# Reading a minibinder interface on a bacterial exonuclease domain-containing protein

Target sequence: MSAGANDARHEAVLEAGRILAEHPVYLDTETTGLDAGDQIVEICVLDHDGSVLVDSLVKSACRISPGAAAVHGITEGAVRDAPMWPEVWPAVEAALRGRLVAIYNAPFDLRMIEQSHRAHGLAGRPRVDARCLMELYARFRGDWSGRRGGYRWHRLEDAGWQCGIEQKQAHRARADAWLASAVLHHVAGQGSRPR

Starting minibinder sequence: MRLSERIISTLESIREYGEEPVTPEYESLMERAARVAEMLEDGEEPDEDEVEEVVTELYDAFEEGHLYFALPFYIFDIEALAER

This is the structural model for those sequences.
């Protein structure tokens, strides 16, 4: 193991601890698809202690792709009577305000918020003080690619498996927000017994 | 839907809904990614160096903060198909 890889793992452990010390909230979304025209259909924000601040389905303005439904199991029928994004967003914004926000693959969820805003004529890009747990976990795992010059990313469910975390209801926003918090806690805990 | 078709669909979606124009570089990358995915889905063996180059370029495009934020999911799927 090179000195650079050991430093990256050590830094990731310390960073995880610093994030936890800030009492972050955890955010996760499920969407109609992965593309530029897609929107949020479920969002969860957990407080630092695991309590639920927001847990809502969202009525979509566009169809839920079959691929997305196969992953998260949310059908158009399930969101038919759900609140629309402008009705959900005020609670989300309040939950994120002034908080450090931990998100597994933060650029994706932040973009989906922007796209959902745009679909409903809401202004601007929300200001979110985010930390991407996927990038942090990649450094912790240390699977370096010399050709690429960077660390391999891992799916959230794979990270949960690699950390030995029991997973109950994968691919729903609440379950995935909780799993992200569990991964962060695992990484931070490795600082007390390095190998 | 096949991974190759999903990748092309993303390119089309970016052209229709994206805030930034698709550059020839990104168009070429997405088309190459779709071709690699198609070969893997068909049980063929694409050139290993080409697979690694495509994956590397997808990582780079994502890390540079471009509008292709779905790229990690395609990286995960390509890697899974290649590993079987």
């Amino acid at each position: 193991m090179s000195a650079g890889a050991n430093d990256a793992r050590h830094e990731a452990v310390l960073e995880a601890g610093r994030i936890l010390a800030e009492h972050p909230v955890y955010l996760d979304t499920e969407t109609t698809g992965l593309d530029a025209g897609d929107q949020i259909v479920e969002i969860c924000v957990l407080d630092h202690d695991g309590s639920v601040l927001v847990d809502s389905l969202v009525k979509s303005a566009c169809r839920i792709s079959p691929g997305a439904a196969a992953v998260h199991g949310i059908t158009e029928g399930a969101v038919r009577d759900a609140p629309m994004w402008p009705e959900v967003w005020p609670a989300v914004e309040a939950a994120l305000r002034g908080r450090l926000v931990a998100i597994y693959n933060a650029p994706f969820d932040l973009r989906m918020i922007e796209q959902s805003h745009r679909a409903h004529g809401l202004a601007g890009r929300p200001r979110v003080d985010a930390r991407c747990l996927m990038e942090l976990y990649a450094r912790f795992r240390g699977d370096w690619s010399g050709r690429r010059g960077g660390y391999r990313w891992h799916r959230l469910e794979d990270a949960g498996w690699q950390c030995g975390i029991e997973q109950k209801q994968a691919h729903r926003a609440r379950a995935d927000a909780w799993l992200a918090s569990a991964v962060l806690h695992h990484v931070a805990g490795q600082g007390s017994r390095p190998r | 839907m096949r991974l190759s078709e999903r990748i092309i669909s993303t390119l089309e979606s970016i052209r229709e809904y994206g805030e930034e124009p698709v550059t020839p570089e990104y168009e070429s990358l997405m088309e190459r990614a779709a071709r690699v995915a198609e070969m893997l889905e068909d049980g063929e063996e694409p050139d290993e160096d080409e697979v690694e180059e495509v994956v590397t370029e997808l990582y780079d495009a994502f890390e540079e903060g471009h509008l292709y934020f779905a790229l990690p999911f395609y990286i995960f799927d390509i890697e899974a198909l290649a590993e079987r």

The target is a bacterial exonuclease domain-containing protein, and the binder is a helical protein of 84 residues. The site on the target includes a loop from L34 to G37, a helical stretch from P107 to R118, and an arginine-rich loop from R147 to R155 that also carries W153. All structures and binding effects described here are computed predictions, not experimental measurements.

Each design is compared with the parent sequence, meaning the best sequence so far. Mutations always refer to the binder, and they carry forward only when the design becomes the new parent.

## Binder helices 3 and 4 along the target's loops

Computationally, the binder carrying Y74I binds more favorably than the parent sequence. On helix 4, Y74 only grazes target D35, and the isoleucine has no lasting contact with the target. The contacts do not explain the gain, which may arise within the binder itself. This design becomes the parent sequence.

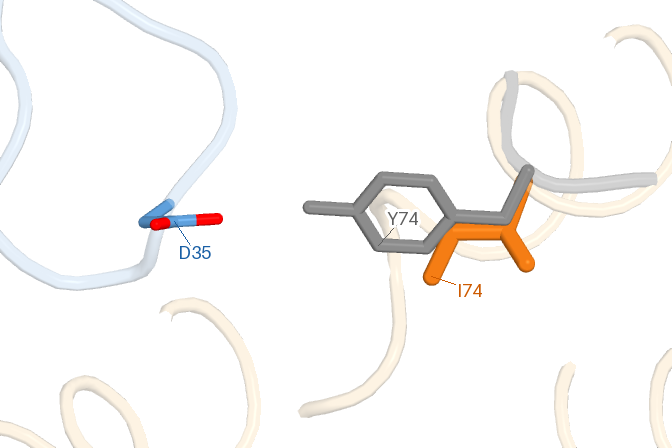
Y74I beside target D35, with the old side chain in gray, the new one in orange and target residues in blue. These views use one predicted model apiece and draw its polar contacts as dashes; a bond that most other predictions lack is treated as absent in the text.

The mutation F76D is predicted to weaken binding greatly. In the parent, F76 on helix 4 lies against target M134, W153, H154 and R155, whereas the aspartate variant cannot be placed reliably. An acid might seem attractive near an arginine, but it probably cannot replace a broad nonpolar ring and is costly to withdraw from water.

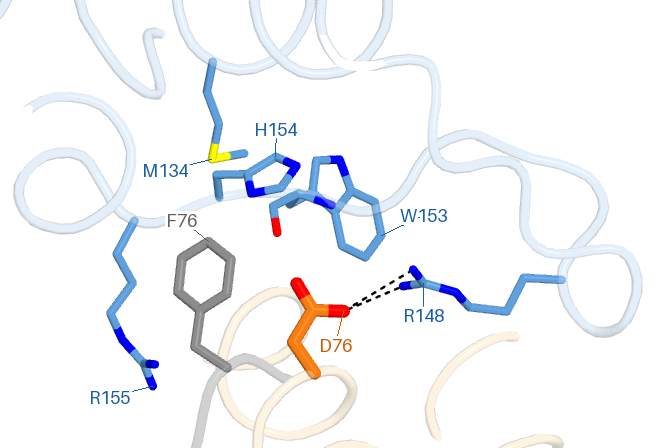
F76D with target M134, R148, W153, H154 and R155.

Carrying T56D, the binder is about unchanged in predicted binding relative to the parent sequence. T56 on helix 3 rests against target R148, and the aspartate forms salt bridges with target R147 and R148. Binder E53 also pairs with R147, but binder D49 and E52 lose their contacts with it. The acids seem to trade the same partner among themselves for little net benefit, and T56 stays.

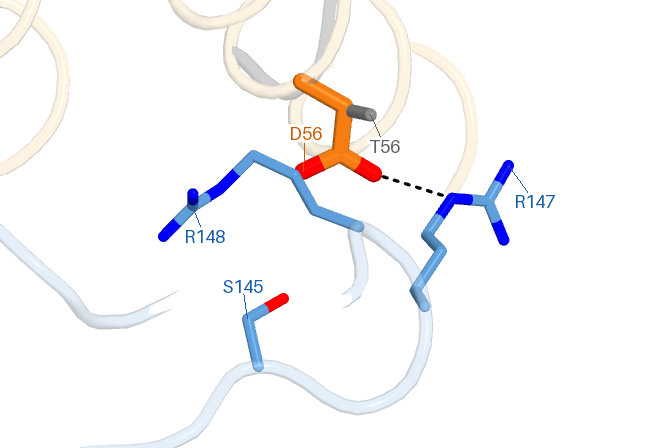
T56D with target S145, R147 and R148.

With F76Q in place, the binder is predicted to fall far below the parent sequence. The ring that meets target M134 and W153 through R155 is gone, and no dependable binding arrangement emerges. Glutamine is neutral, so the trouble with aspartate is probably more than charge: both put a polar group where a hydrophobic one fits.

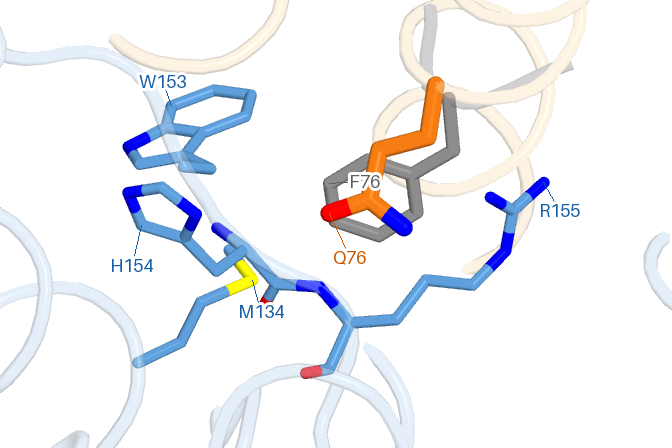
F76Q laid onto the parent's pose, with target M134, W153, H154 and R155.

Computationally, the binder carrying E52R binds far less favorably than the parent sequence. E52 on helix 3 lies against target R147, while the variant's placement is uncertain. Reversing the charge next to an arginine-rich loop plausibly turns attraction into repulsion.

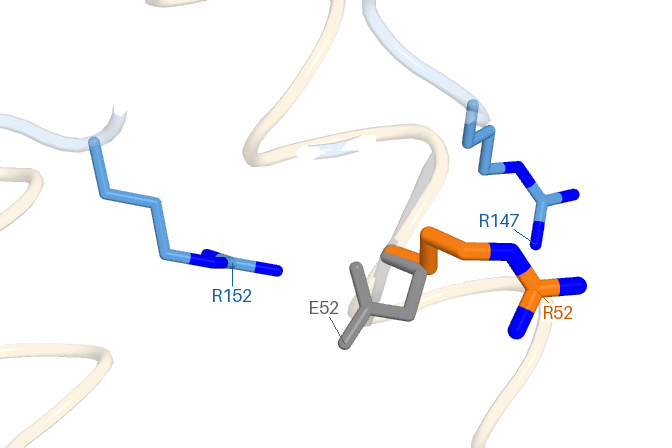
E52R laid onto the parent's pose, with target R147 and R152.

The mutation D77W is expected to weaken binding sharply. D77 on helix 4 forms a salt bridge with target R155, and the tryptophan variant has no well-defined position on the target. Losing the charge pair, adding bulk, or both could be responsible.

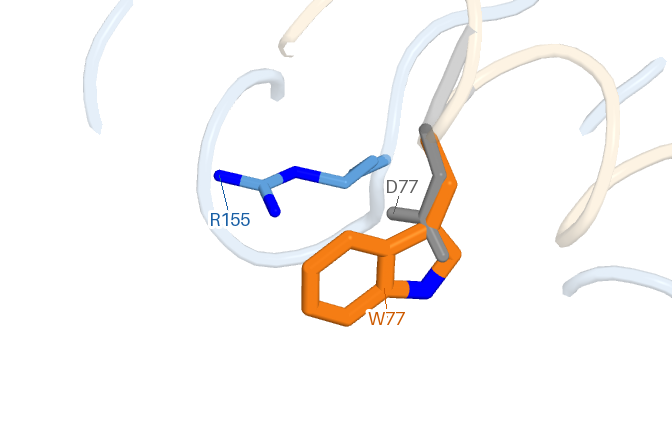
D77W with target R155.

Carrying A70L and F73V, the binder is severely impaired in predicted binding relative to the parent sequence. On helix 4, A70 touches target L34 and F73 lies against target L34 and F108; the variant's contacts cannot be assigned. Leucine may crowd a tight spot while valine leaves a gap, but this design cannot separate their effects.

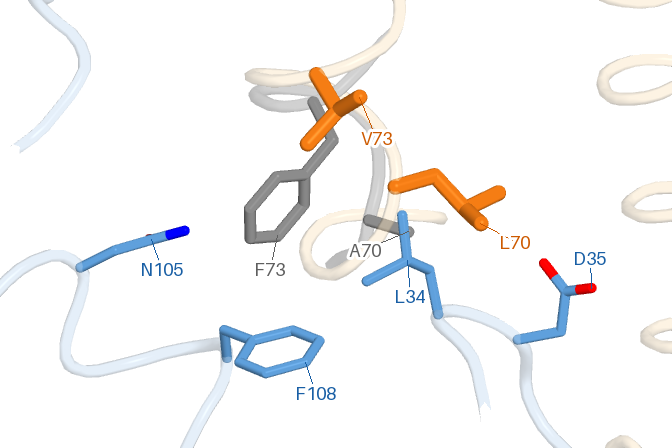
A70L and F73V with target L34, D35, N105 and F108.

With V55L and E79R in place, the binder is predicted to underperform the parent sequence by a wide margin. V55 on helix 3 has no persistent target contact, while E79 on helix 4 pairs with target R152. The variant does not settle into a clear complex. Repulsion from R152 is a reasonable suspect, though leucine could also disturb the binder's own packing.

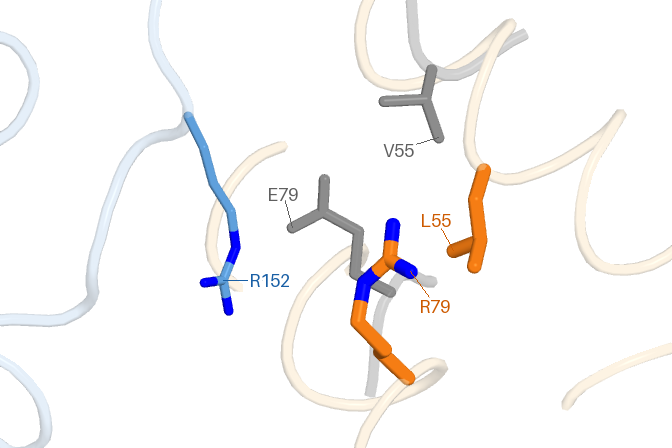
V55L and E79R with target R152.

## Around the target's helical stretch and neighboring loops

Computationally, the binder carrying E19N binds less favorably than the parent sequence. E19, in the loop after helix 1, forms a salt bridge with target R118. The variant's geometry is uncertain, but a shorter, neutral asparagine cannot supply that charge pair, which may account for the loss.

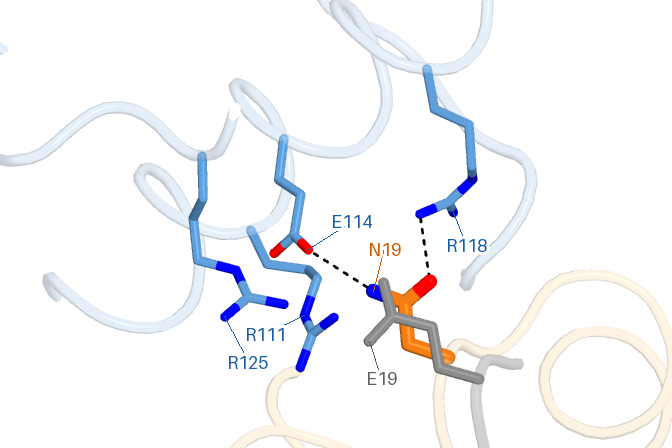
E19N with target R111, E114, R118 and R125.

Together, Y17L and F62L are predicted to weaken binding greatly. Y17 on helix 1 covers target A36 and G37, and F62 on helix 3 meets target P107 and W153. No trustworthy complex is obtained with the leucines. Hydrophobicity alone appears insufficient at one or both positions, perhaps because a flat ring fits better.

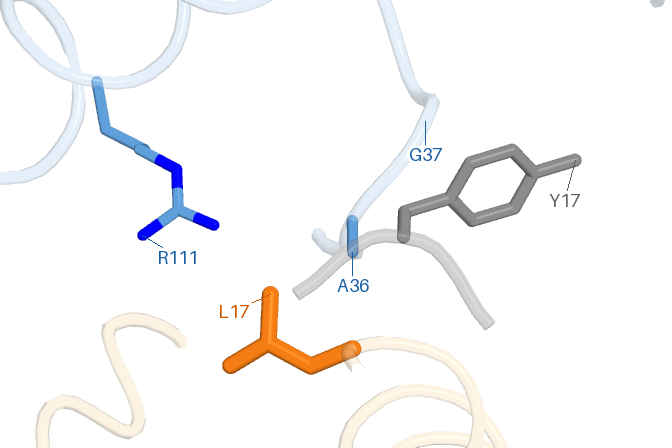
Y17L with target A36, G37 and R111.

Carrying A70P and F76D, the binder is strongly impaired in modelled binding relative to the parent sequence. The mutations replace the alanine beside target L34 and the ring beside target W153, leaving the binding mode unresolved. F76D alone already brings a large predicted loss, so this design says little about proline at position 70.

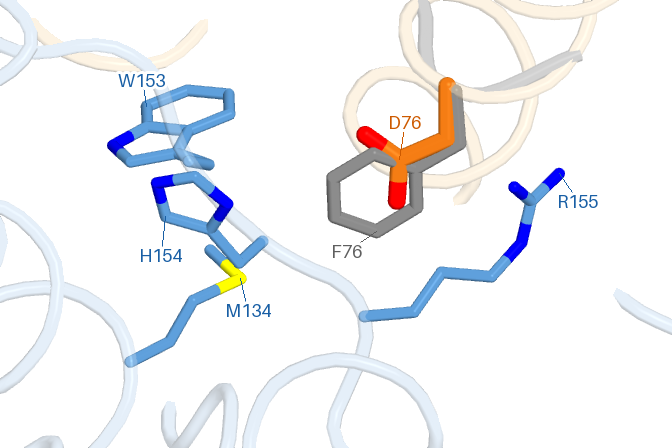
F76D laid onto the parent's pose, with target M134, W153, H154 and R155.

With F73M in place, the binder is predicted to underperform the parent sequence. Methionine still touches target L34 and F108, and binder E19 gains a salt bridge with target R125. Keeping the same neighbors need not preserve the fit: a flexible chain probably fills this nonpolar patch less well than a rigid ring.

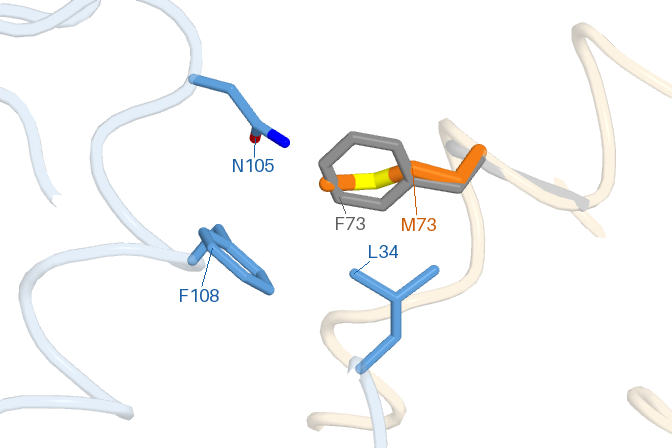
F73M with target L34, N105 and F108.

Computationally, the binder carrying F69P binds far more favorably than the parent sequence. In the loop before helix 4, F69 contacts target A36, F108, R111, M112 and Q115. Proline keeps only F108, R111 and M112, but binder A70 gains a backbone-to-backbone hydrogen bond with target L34. The smaller, more constrained residue may set the loop's shape and let the backbones approach. F69P joins Y74I in the parent sequence.

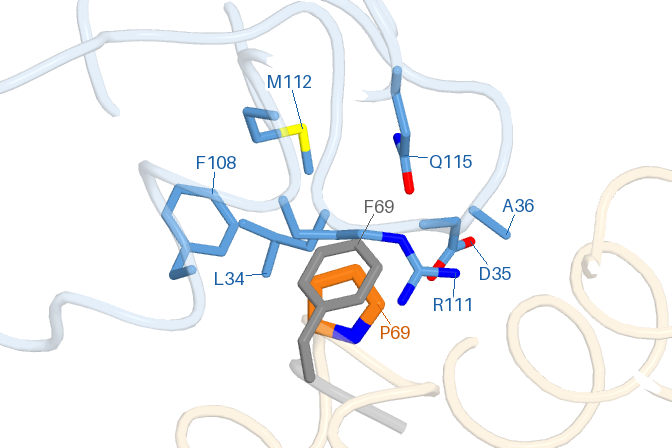
F69P with target L34, D35, A36, F108, R111, M112 and Q115.

## Binder helix 1, the loops and helix 4

Together, I14A and Y17F are predicted to strengthen binding greatly. On helix 1, position 14 only brushes target A36 before and after. F17 keeps the ring contact with target A36 and G37, and its backbone gains a hydrogen bond to target R118. Elsewhere, binder E19 gains a salt bridge with target R111, binder S13 loses a hydrogen bond to the target's A36 backbone, and binder E63 comes near the like-charged target E135.

Trimming these side chains may let the helix seat better, although neither mutation can be credited alone. Both enter the parent sequence.

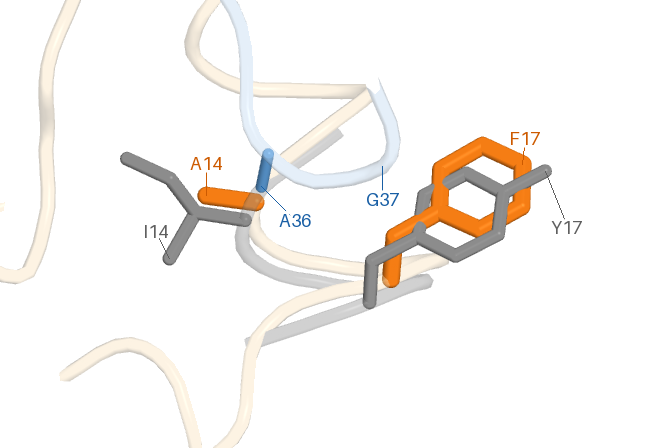
I14A and Y17F with target A36 and G37.

Carrying E19F and F76D, the binder is heavily impaired in predicted binding relative to the parent sequence. In the parent, E19 pairs with target R111 and touches R118, though it lies near the target's acidic E114. F76 rests on target W153 through R155, with a backbone hydrogen bond to R155. The variant has no reliable placement, and since F76D was so damaging in an earlier parent, the share due to E19F is unknown.

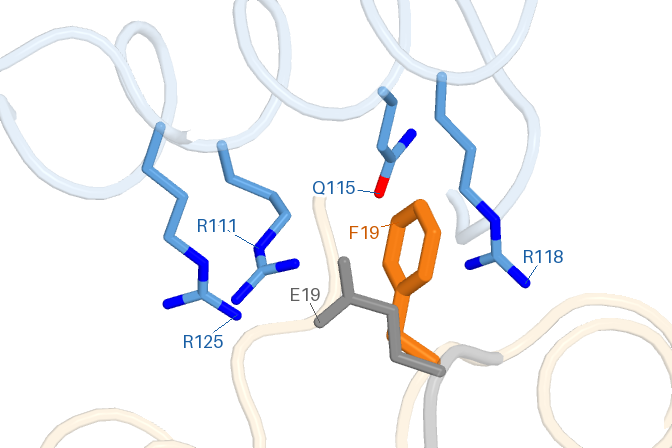
E19F laid onto the parent's pose, with target R111, Q115, R118 and R125.

With S13M in place, the binder roughly matches the parent sequence in predicted binding. Serine and methionine at this helix 1 position both lie against target D35. The longer nonpolar chain finds no new partner and probably offers little to an aspartate, so S13 stays.

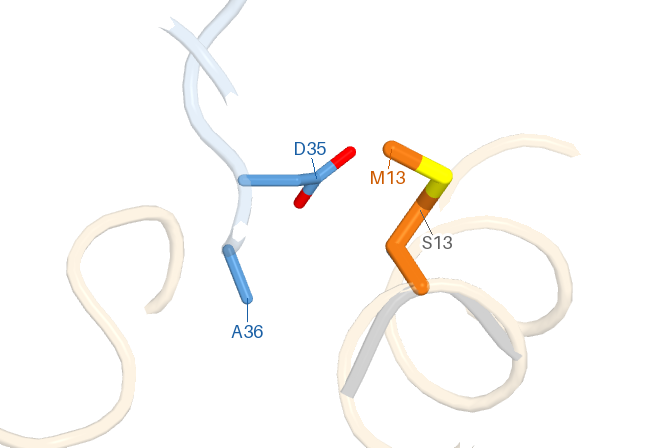
S13M with target D35 and A36.

Computationally, the binder carrying L67F binds less favorably than the parent sequence. Either residue at this loop position only skims target R111, and binder E63 is no longer close to target E135, which should if anything help. The contacts leave the loss unexplained.

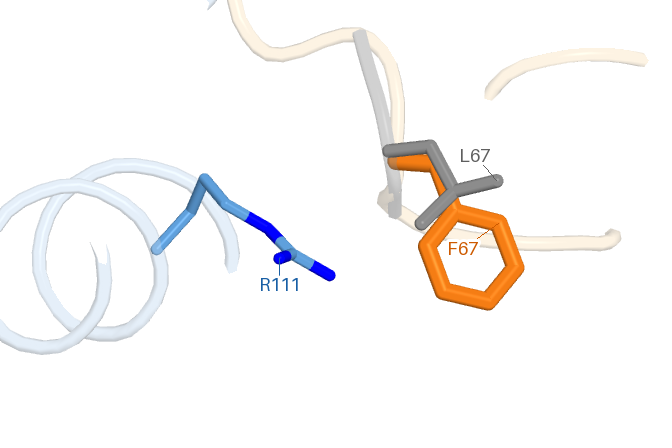
L67F with target R111.

The mutation F76I is predicted to weaken binding severely. Isoleucine still touches target W153 and R155 but loses H154 and the backbone hydrogen bond to R155. Helix 3 is affected too: binder T56 leaves target R148, binder E63 leaves target W153, and binder Y59 loses its hydrogen bond to the W153 backbone. Binder E79 gains a salt bridge with target R148, while binder R6 approaches the like-charged target R155. Taken with the aspartate and glutamine designs, this suggests that position 76 needs the ring's size and shape as well as its hydrophobicity.

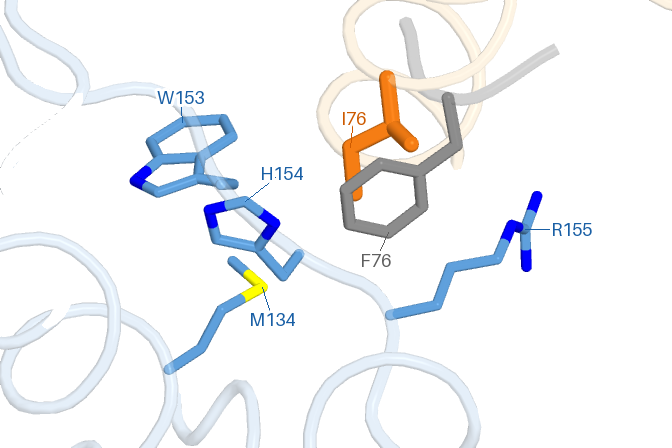
F76I with target M134, W153, H154 and R155.

## The interface as a whole

The best design carries I14A, Y17F, F69P and Y74I, and it is predicted to bind far better than the starting sequence, with a confidently modelled interface.

Final sequence: MRLSERIISTLESAREFGEEPVTPEYESLMERAARVAEMLEDGEEPDEDEVEEVVTELYDAFEEGHLYPALPFIIFDIEALAER

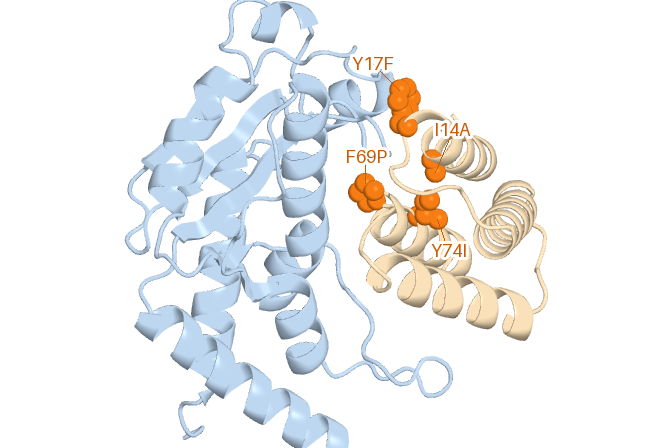
The final complex, with the target in pale blue, the binder in pale orange and the side chains that differ from the start as orange spheres.

For this target, the predictions favor aromatic rings against its nonpolar surfaces. The clearest cases are binder F76 against target W153 through R155 and binder F73 against target L34 and F108. Binder Y59 and F62 add ring contacts around target W153, though neither is tested alone. Proline is favored at binder position 69, where the neighboring A70 can bond to the target's backbone. So are A14 and F17 as a pair near target A36, and isoleucine over tyrosine at position 74.

Around these contacts, the predictions favor acids facing the target's arginines: binder E19 near R111 and R118, E52 near R147, D77 near R155 and, less certainly, E79 near R152. An extra acid at position 56 or a methionine at position 13 brings no evident benefit. The changes to avoid, by these predictions, are neutralizing or reversing those existing acids, enlarging L67 to phenylalanine, and exchanging the interface rings for polar or aliphatic side chains.